Side chains at the interface of a DUF4189 minibinder

The binder covers one face of a target helix and the loops beside it, a surface that mixes methionine and proline with polar and charged side chains. The target is a DUF4189 domain-containing protein from Lysobacter capsici, possibly a single domain of it. All structures and binding effects here come from computation, and none is a laboratory measurement.

Target: MKPCHATGLLLLLTANLASAEGACPPGQYQTTPPGVAGPVGCAPIPEREKTRQQWTNQWGALANDGQKTWGISESMPSKKMAISEAMDDCLTRGGKSCKLKLVYSNQCAAIVGTQKNSVVSRAATKDKAINFAADDCRRKAGNNVCWTYYSGCSLPIKTGE

Starting 76-residue minibinder: SEEELEENMRELLQLMKELKKGLISMAILLRRIKDNAKDPEAKAAAEKALEKVESFYLIHMESARKVRKEIRKALQ

Modelled complex:
Amino acid sequence: MKPCHATGLLLLLTANLASAEGACPPGQYQTTPPGVAGPVGCAPIPEREKTRQQWTNQWGALANDGQKTWGISESMPSKKMAISEAMDDCLTRGGKSCKLKLVYSNQCAAIVGTQKNSVVSRAATKDKAINFAADDCRRKAGNNVCWTYYSGCSLPIKTGE
Amino acid sequence: SEEELEENMRELLQLMKELKKGLISMAILLRRIKDNAKDPEAKAAAEKALEKVESFYLIHMESARKVRKEIRKALQ
Repeated sequence: MKPCHATGLLLLLTANLASAEGACPPGQYQTTPPGVAGPVGCAPIPEREKTRQQWTNQWGALANDGQKTWGISESMPSKKMAISEAMDDCLTRGGKSCKLKLVYSNQCAAIVGTQKNSVVSRAATKDKAINFAADDCRRKAGNNVCWTYYSGCSLPIKTGE
Repeated sequence: SEEELEENMRELLQLMKELKKGLISMAILLRRIKDNAKDPEAKAAAEKALEKVESFYLIHMESARKVRKEIRKALQ
């Protein structure tokens, strides 16, 4: 009986996609700029802050079909649900061969691009996410104009609200 | 009638959207209960229920994708 091969492959693909975007583990926050290639720095949230903060994490994701179709999820209660929602949104919009591009939590994200190329980013605020993606887009755009196609947030919500 | 069939298919698409929204809302609420409950048994029960709801959501999304594909072919 060998169901592990197919199941293991699917789980590995989803785990790898989630990890490739540099998200920090639960209980940690990112200390390096998002959307930049290279090592991602994470640090533990201070113990006293953890015990006094009653916040619920929220997740978002971006998926793309390698063309101009995007799928988006925001404010989802788990990473798996965020990924699944973004993938389904991409397919529902007519995307073919949709793939996860970004998964994030407790942050904001943006898609900026030209007709030929798009880049994604994440940051603590919507404006910062737009600016990071816009800077990246301008470095690649030549004379083409960069446009913000999406920006949004999946920020933590206070427990009990 | 063909009109009734089309109407029923469109209604089913809407109900699948509402079920998705309901599962998300349940997961959000169960997460709040898990995080706020002081009783360890209540926390554990909410966590188990949340895992079940997450599983139902993932199954629903997969099934709904197949059903939507077939319905859209039939409505074209």

Each variant is built on the incumbent, the best design so far, and compared with it. Substitutions are always in the binder, and target residues are marked as such.

In the binder's first helix, K20 forms a salt bridge with target E85. In its second, Y57 contacts target M81 and E85, L58 rests on target K80, and R65 grazes target D88 and L91. Does K20N/Y57N/L58Y/R65H retain, exceed or fall short of the incumbent's binding?

Prediction: It falls far short, with no reliable bound arrangement. Losing a salt bridge and an aromatic contact together could explain this, but no substitution is isolated.

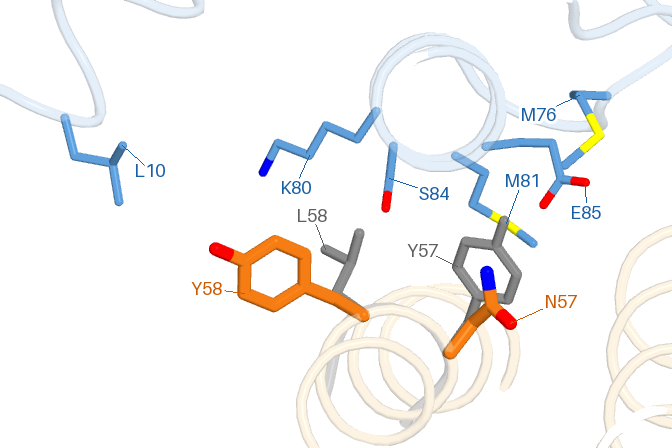
L58Y and Y57N overlaid on the earlier pose near target K80, M81 and E85, with old side chains gray, new ones orange and target residues blue. Dashes in these pictures mark polar contacts in a single prediction; a bond that most other predictions lack is treated as absent in the text.

Binder N36 lies against target loop residue T159, and R65 grazes target D88 and L91. Would N36Q/R65K hurt binding?

Prediction: No, likely no real effect. Q36 brushes target G160 and E161, binder D35 picks up target T159, and K65 makes the same light contacts as arginine. These conservative substitutions seem to disturb little, and the incumbent stays.

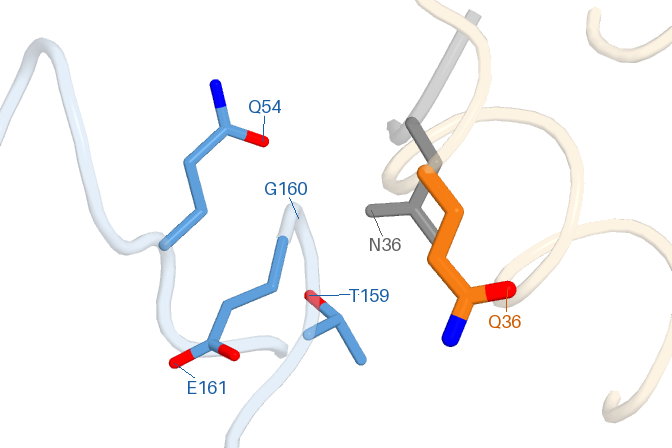
N36Q near target T159, G160 and E161.

Binder K20 pairs with target E85, and D35 hydrogen-bonds to target T56. Does binding rise after K20H/D35S?

Prediction: No, it falls. H20 scarcely reaches target E85, while S35 lies against target T159 instead. Histidine is shorter than lysine and mostly uncharged, so the missing salt bridge is a plausible cause, though the lost hydrogen bond may contribute.

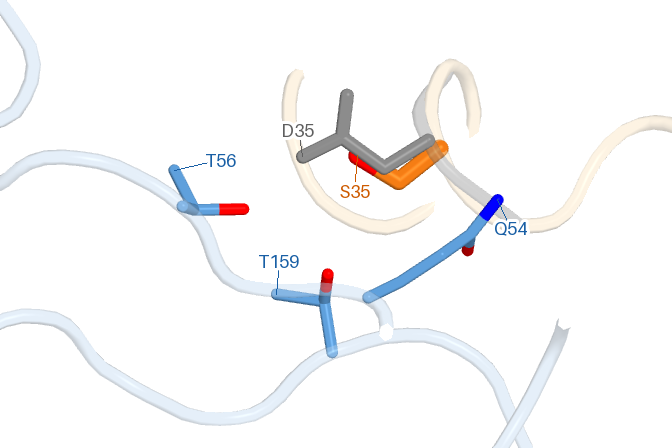
D35S near target Q54, T56 and T159.

Binder I24 sits on target M76, L58 rests on target K80, R68 pairs with target D88, and R72 skims target T92. Can I order I24V/L58Q/R68K/R72H without worrying about losing binding?

Prediction: No, binding likely drops. V24 shifts to target P77 and M81, Q58 only brushes target S84, and K68 and H72 make no lasting contact. Losing the salt bridge to target D88 may be part of the cost.

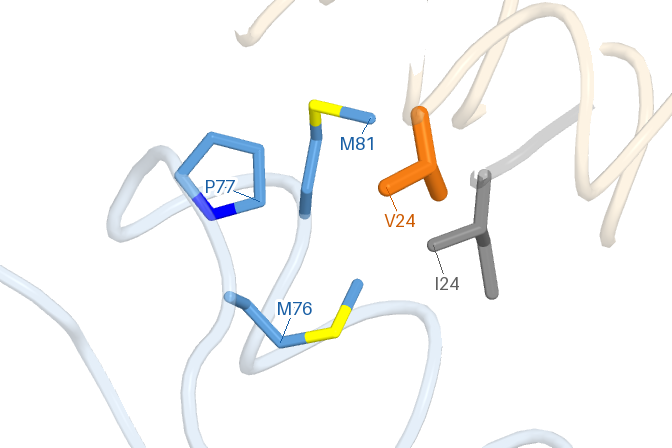
I24V beside target M76, P77 and M81.

Binder I24 and I28 contact target M76 and P77, respectively. Does I24P/I28T retain, exceed or fall short of the incumbent's binding?

Prediction: It roughly retains it, and the incumbent stays. P24 touches target M76, P77 and M81, while T28 grazes target P77 and I157. Proline tends to strain a helix, so the two substitutions could be either harmless or offsetting.

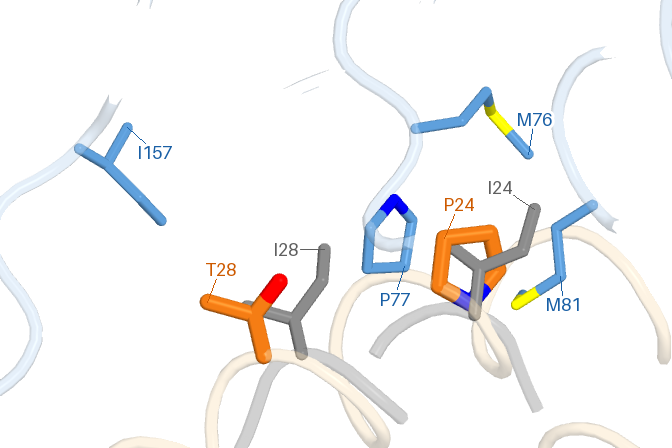
I24P and I28T with target M76, P77, M81 and I157.

Binder Y57 lies against target M81 and hydrogen-bonds to target E85. Would Y57M hurt binding?

Prediction: Yes, badly, and the complex can no longer be modelled with confidence. Methionine is hydrophobic but flexible, and probably cannot replace the broad, rigid face of a ring.

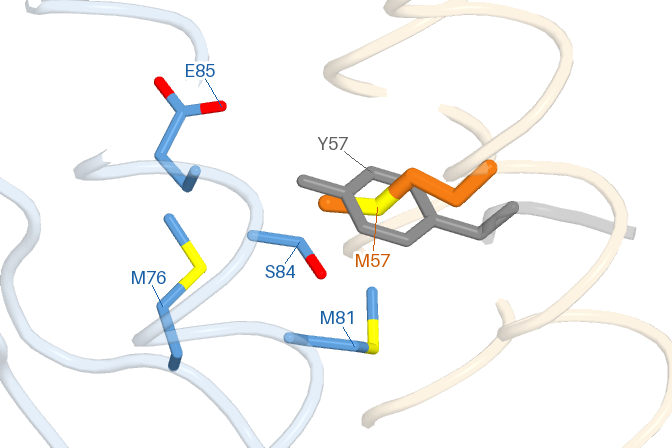
Y57M near target M76, M81, S84 and E85.

Binder I28 rests against target P77. Does binding rise after I28T alone?

Prediction: Yes, it rises sharply, and this variant becomes the incumbent. T28 only skims target P77. Binder R31 gains contact with target W59 but loses its hydrogen bond to the backbone of target N57, while binder D35 switches from target T56 to N57. A smaller, more polar residue may let the helix settle differently, though the contacts do not clearly explain so large a gain. In hindsight, proline may have cancelled this benefit in I24P/I28T.

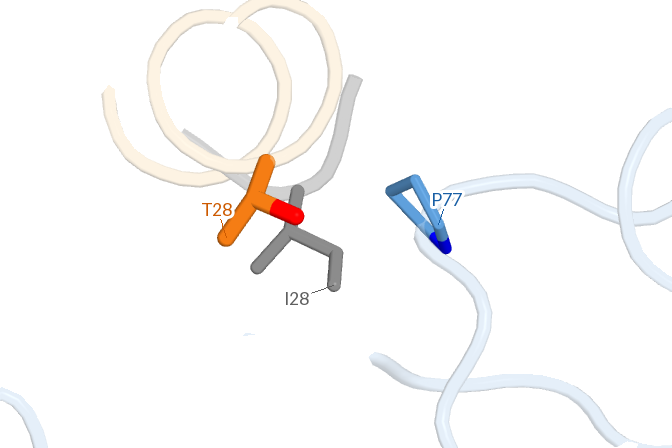
I28T beside target P77, with the old binder overlaid on the new pose.

Binder D35 now hydrogen-bonds to the side chain and backbone of target N57, and M61 leans on target D88. Can I order D35N/M61L without worrying about losing binding?

Prediction: Yes, binding should improve, and both substitutions join T28 in the incumbent. L61 covers target S84 as well as D88. N35 merely brushes target T56, while binder R31 regains the backbone of target N57. Leucine may fit the target helix more snugly, but removing the aspartate's charge could also matter.

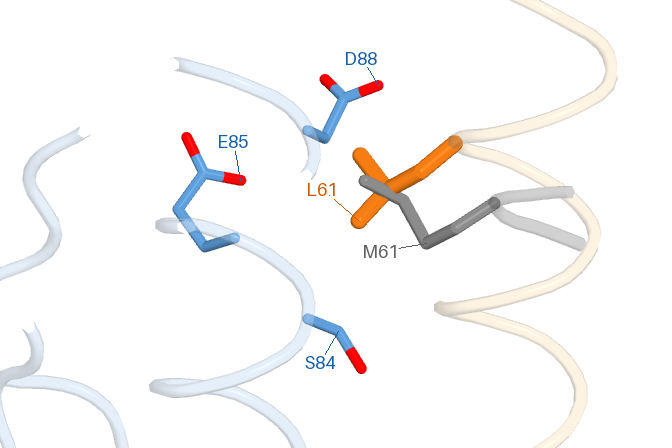
M61L against target S84, E85 and D88.

In this incumbent, binder R65 forms a salt bridge with target D88 and lies against target L91. Does R65K retain, exceed or fall short of the incumbent's binding?

Prediction: It falls short. K65 keeps target L91 but loses the bridge, and although binder K20 now pairs with target D88, that apparently does not compensate. Arginine's broad charged tip seems to matter once it is engaged, which would explain why lysine was tolerated earlier, when R65 made only glancing contact.

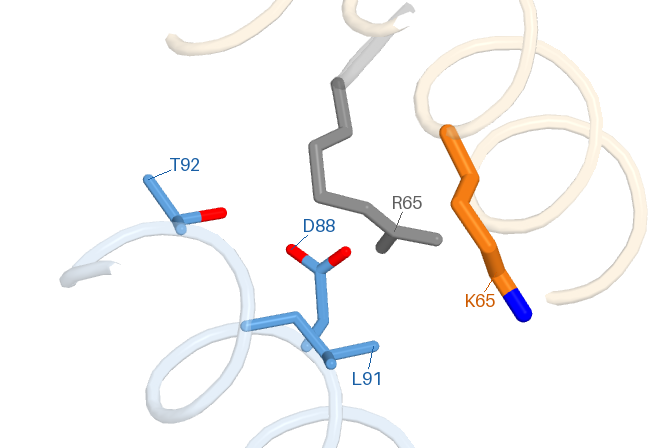
R65K near target D88, L91 and T92.

Binder E54 hydrogen-bonds to target S78 and lies along target K80 and M81, while R68 hydrogen-bonds to target T92. Would E54L/R68E hurt binding?

Prediction: Yes, severely. L54 keeps the packing but cannot form the hydrogen bond, and E68 hardly reaches target T92. The pair also removes a negative charge near target K80 and adds one near the acidic face of the target helix, so either substitution could be costly.

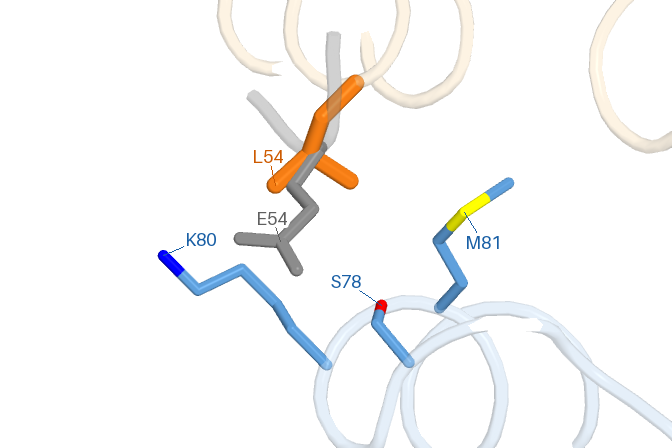
E54L beside target S78, K80 and M81.

Binder I24 contacts target M76 and P77, and L61 covers target S84 and D88. Does binding rise after I24L/L61K?

Prediction: No, it falls steeply, leaving no dependable pose. Lysine might seem suited to target D88, but burying its charge could be expensive. Leucine's different branching at 24 may also fit poorly, and the two effects cannot be separated.

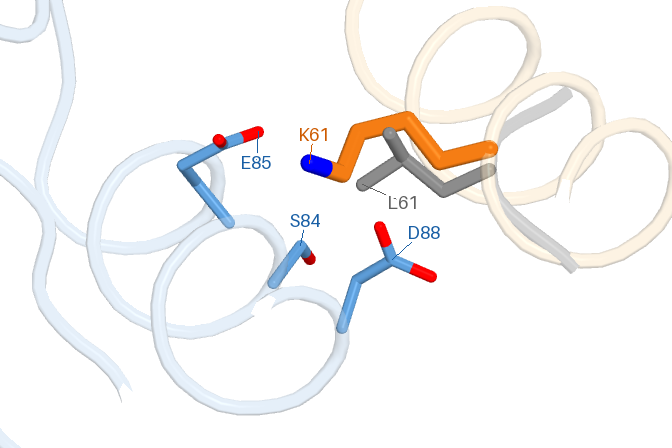
L61K overlaid on the earlier pose, near target S84, E85 and D88.

Binder E18 has no lasting contact with the target, and L58 now only brushes target S84. Can I order E18Q/L58A without worrying about losing binding?

Prediction: Yes, binding should hold steady. Q18 stays clear of the target and A58 still brushes target S84, suggesting that neither position bears much load. The incumbent is unchanged.

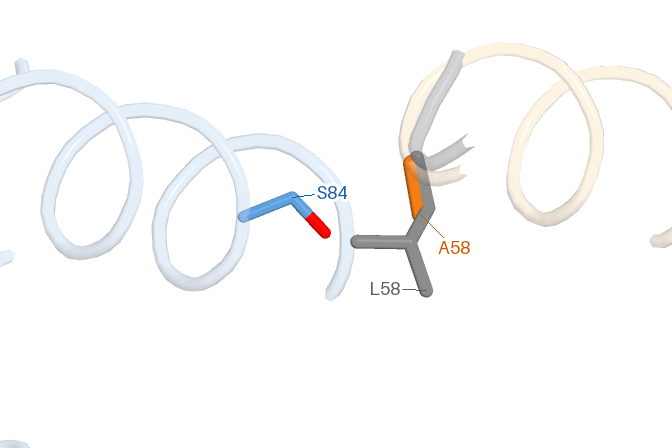
L58A next to target S84.

Binder R31 contacts target T56 and P77 and hydrogen-bonds to the backbone of target N57 and P77. Binder Y57 covers target M76, M81 and S84 and hydrogen-bonds to target E85. Binder L58 brushes target S84, and E62 makes no lasting contact. Does R31I/Y57F/L58A/E62D retain, exceed or fall short of the incumbent's binding?

Prediction: It exceeds it, and all four substitutions enter the incumbent. I31 rests on target P77, F57 keeps the ring's packing, and A58 and D62 remain peripheral. The gain comes despite lost hydrogen bonds. A compact hydrophobic residue may suit the target proline better than flexible arginine, but its share is not isolated.

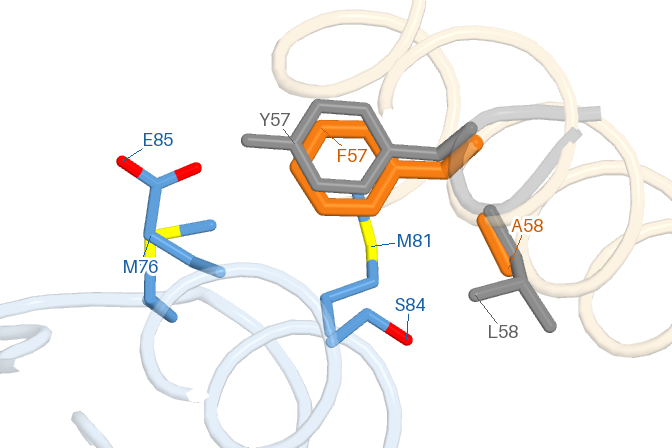
Y57F and L58A with target M76, M81, S84 and E85.

Binder L61 sits over target S84 and D88. Would L61A hurt binding?

Prediction: Yes, it is expected to hurt. A61 touches target D88 but no longer S84. A methyl group is probably too small to fill the space against the target helix.

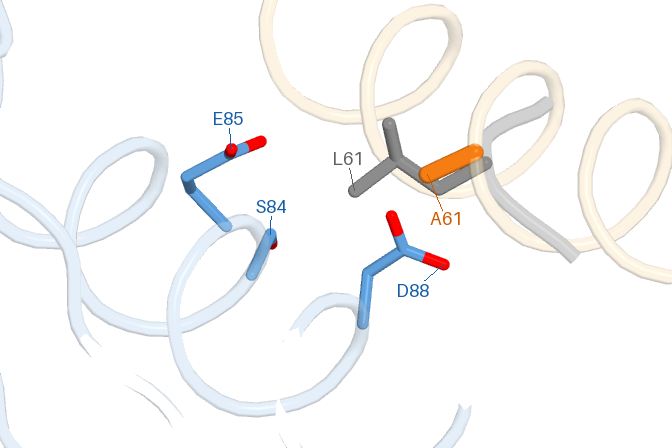
L61A near target S84, E85 and D88.

Binder L23 grazes target M81, A27 sits against it, and R32 contacts target T159. Binder R65 pairs with target D88 and lies along target L91 and T92. Does binding rise after L23V/A27I/R32I/R65Y?

Prediction: No, it drops heavily, and no credible pose emerges. Tyrosine cannot form the salt bridge, and isoleucine at 27 may crowd target M81, though any of the four could contribute.

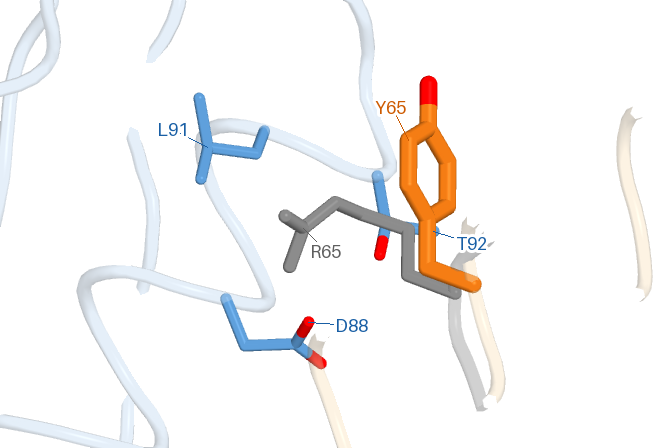
R65Y overlaid on the earlier pose, beside target D88, L91 and T92.

Binder F57 spans target M76, M81 and S84. Can I order F57Y without worrying about losing binding?

Prediction: Yes, binding should be about the same, and the incumbent keeps phenylalanine. Y57 preserves the packing and restores the hydrogen bond to target E85, with no clear benefit. Together with Y57M, this suggests that the ring matters and the hydroxyl is optional.

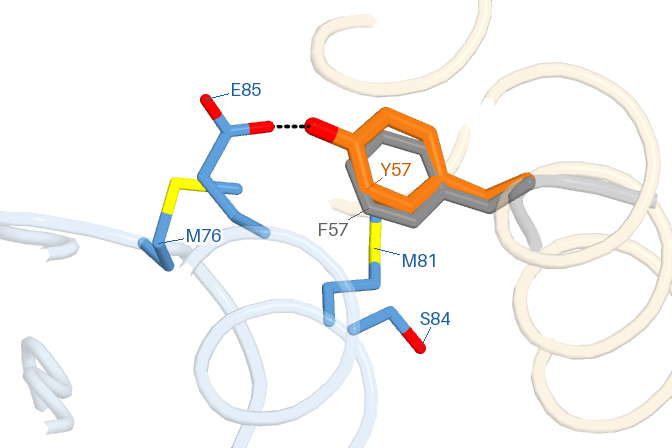
F57Y among target M76, M81, S84 and E85.

Binder K20 pairs with target E85, I24 contacts target M76, P77 and M81, A27 sits against target M81, and R32 touches target T159. Does K20N/I24W/A27L/R32N retain, exceed or fall short of the incumbent's binding?

Prediction: It falls far short, and its placement on the target is uncertain. Bulk at 24 and 27 may overfill the hydrophobic contact, but the loss of positive charges is another possible cause.

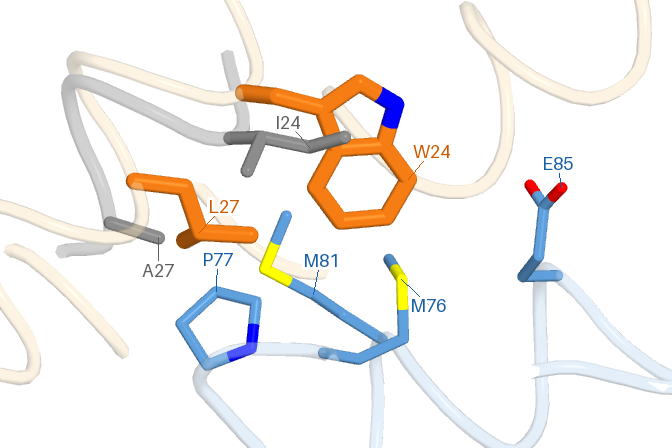
I24W and A27L overlaid on the earlier pose, near target M76, P77 and M81.

Binder L61 lies against target S84 and D88. Would L61H hurt binding?

Prediction: Yes, binding should weaken. H61 hydrogen-bonds to target S84 and E85 and still touches target D88, so the contacts alone do not explain the drop. Stripping water from a polar ring may cost more than the new bonds return.

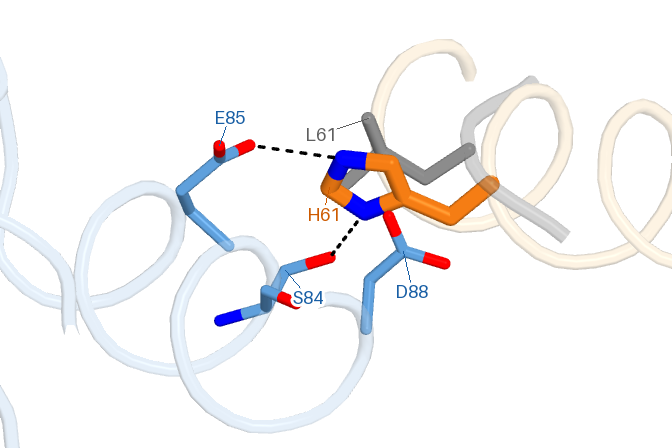
L61H with target S84, E85 and D88.

The best design overall carries I28T/R31I/D35N/Y57F/L58A/M61L/E62D. It is predicted to bind far better than the start, with a confidently modelled interface.

Final sequence: SEEELEENMRELLQLMKELKKGLISMATLLIRIKNNAKDPEAKAAAEKALEKVESFFAIHLDSARKVRKEIRKALQ

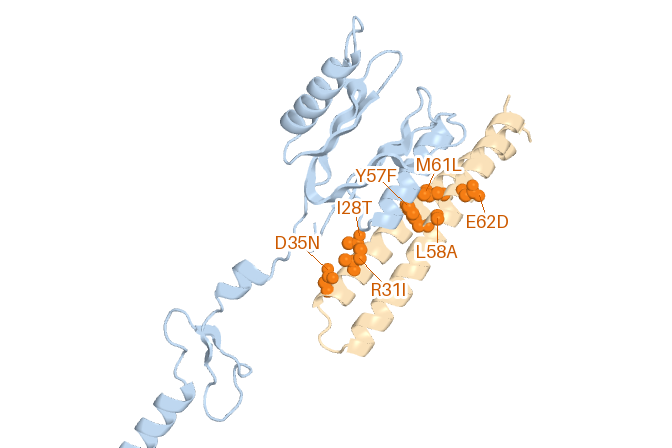
The final complex, with the target pale blue, the binder pale orange and side chains that differ from the start as orange spheres.

For this target, the predictions favor hydrophobic cover over target M76, P77 and M81, supplied by binder I24, A27, I31 and an aromatic ring at 57, either phenylalanine or tyrosine. They favor threonine over isoleucine at binder position 28, and a medium-sized hydrophobic residue such as leucine at 61, against target S84 and D88.

Around this patch, they favor arginine at binder position 65 for target D88. With less certainty, since these positions changed only alongside others, they also favor keeping binder K20 for target E85, binder E54 for target S78, and binder R68 for target T92. Binder positions 18, 58 and 62 appear to carry little.

The predictions argue against removing the ring at 57, placing alanine or histidine at 61, or swapping an engaged R65 for lysine. Combined substitutions also counsel caution about lysine at 61, added bulk at 24 and 27, and an acid at 68. On this surface, good fit and well-placed charges appear to count for more than extra hydrogen bonds.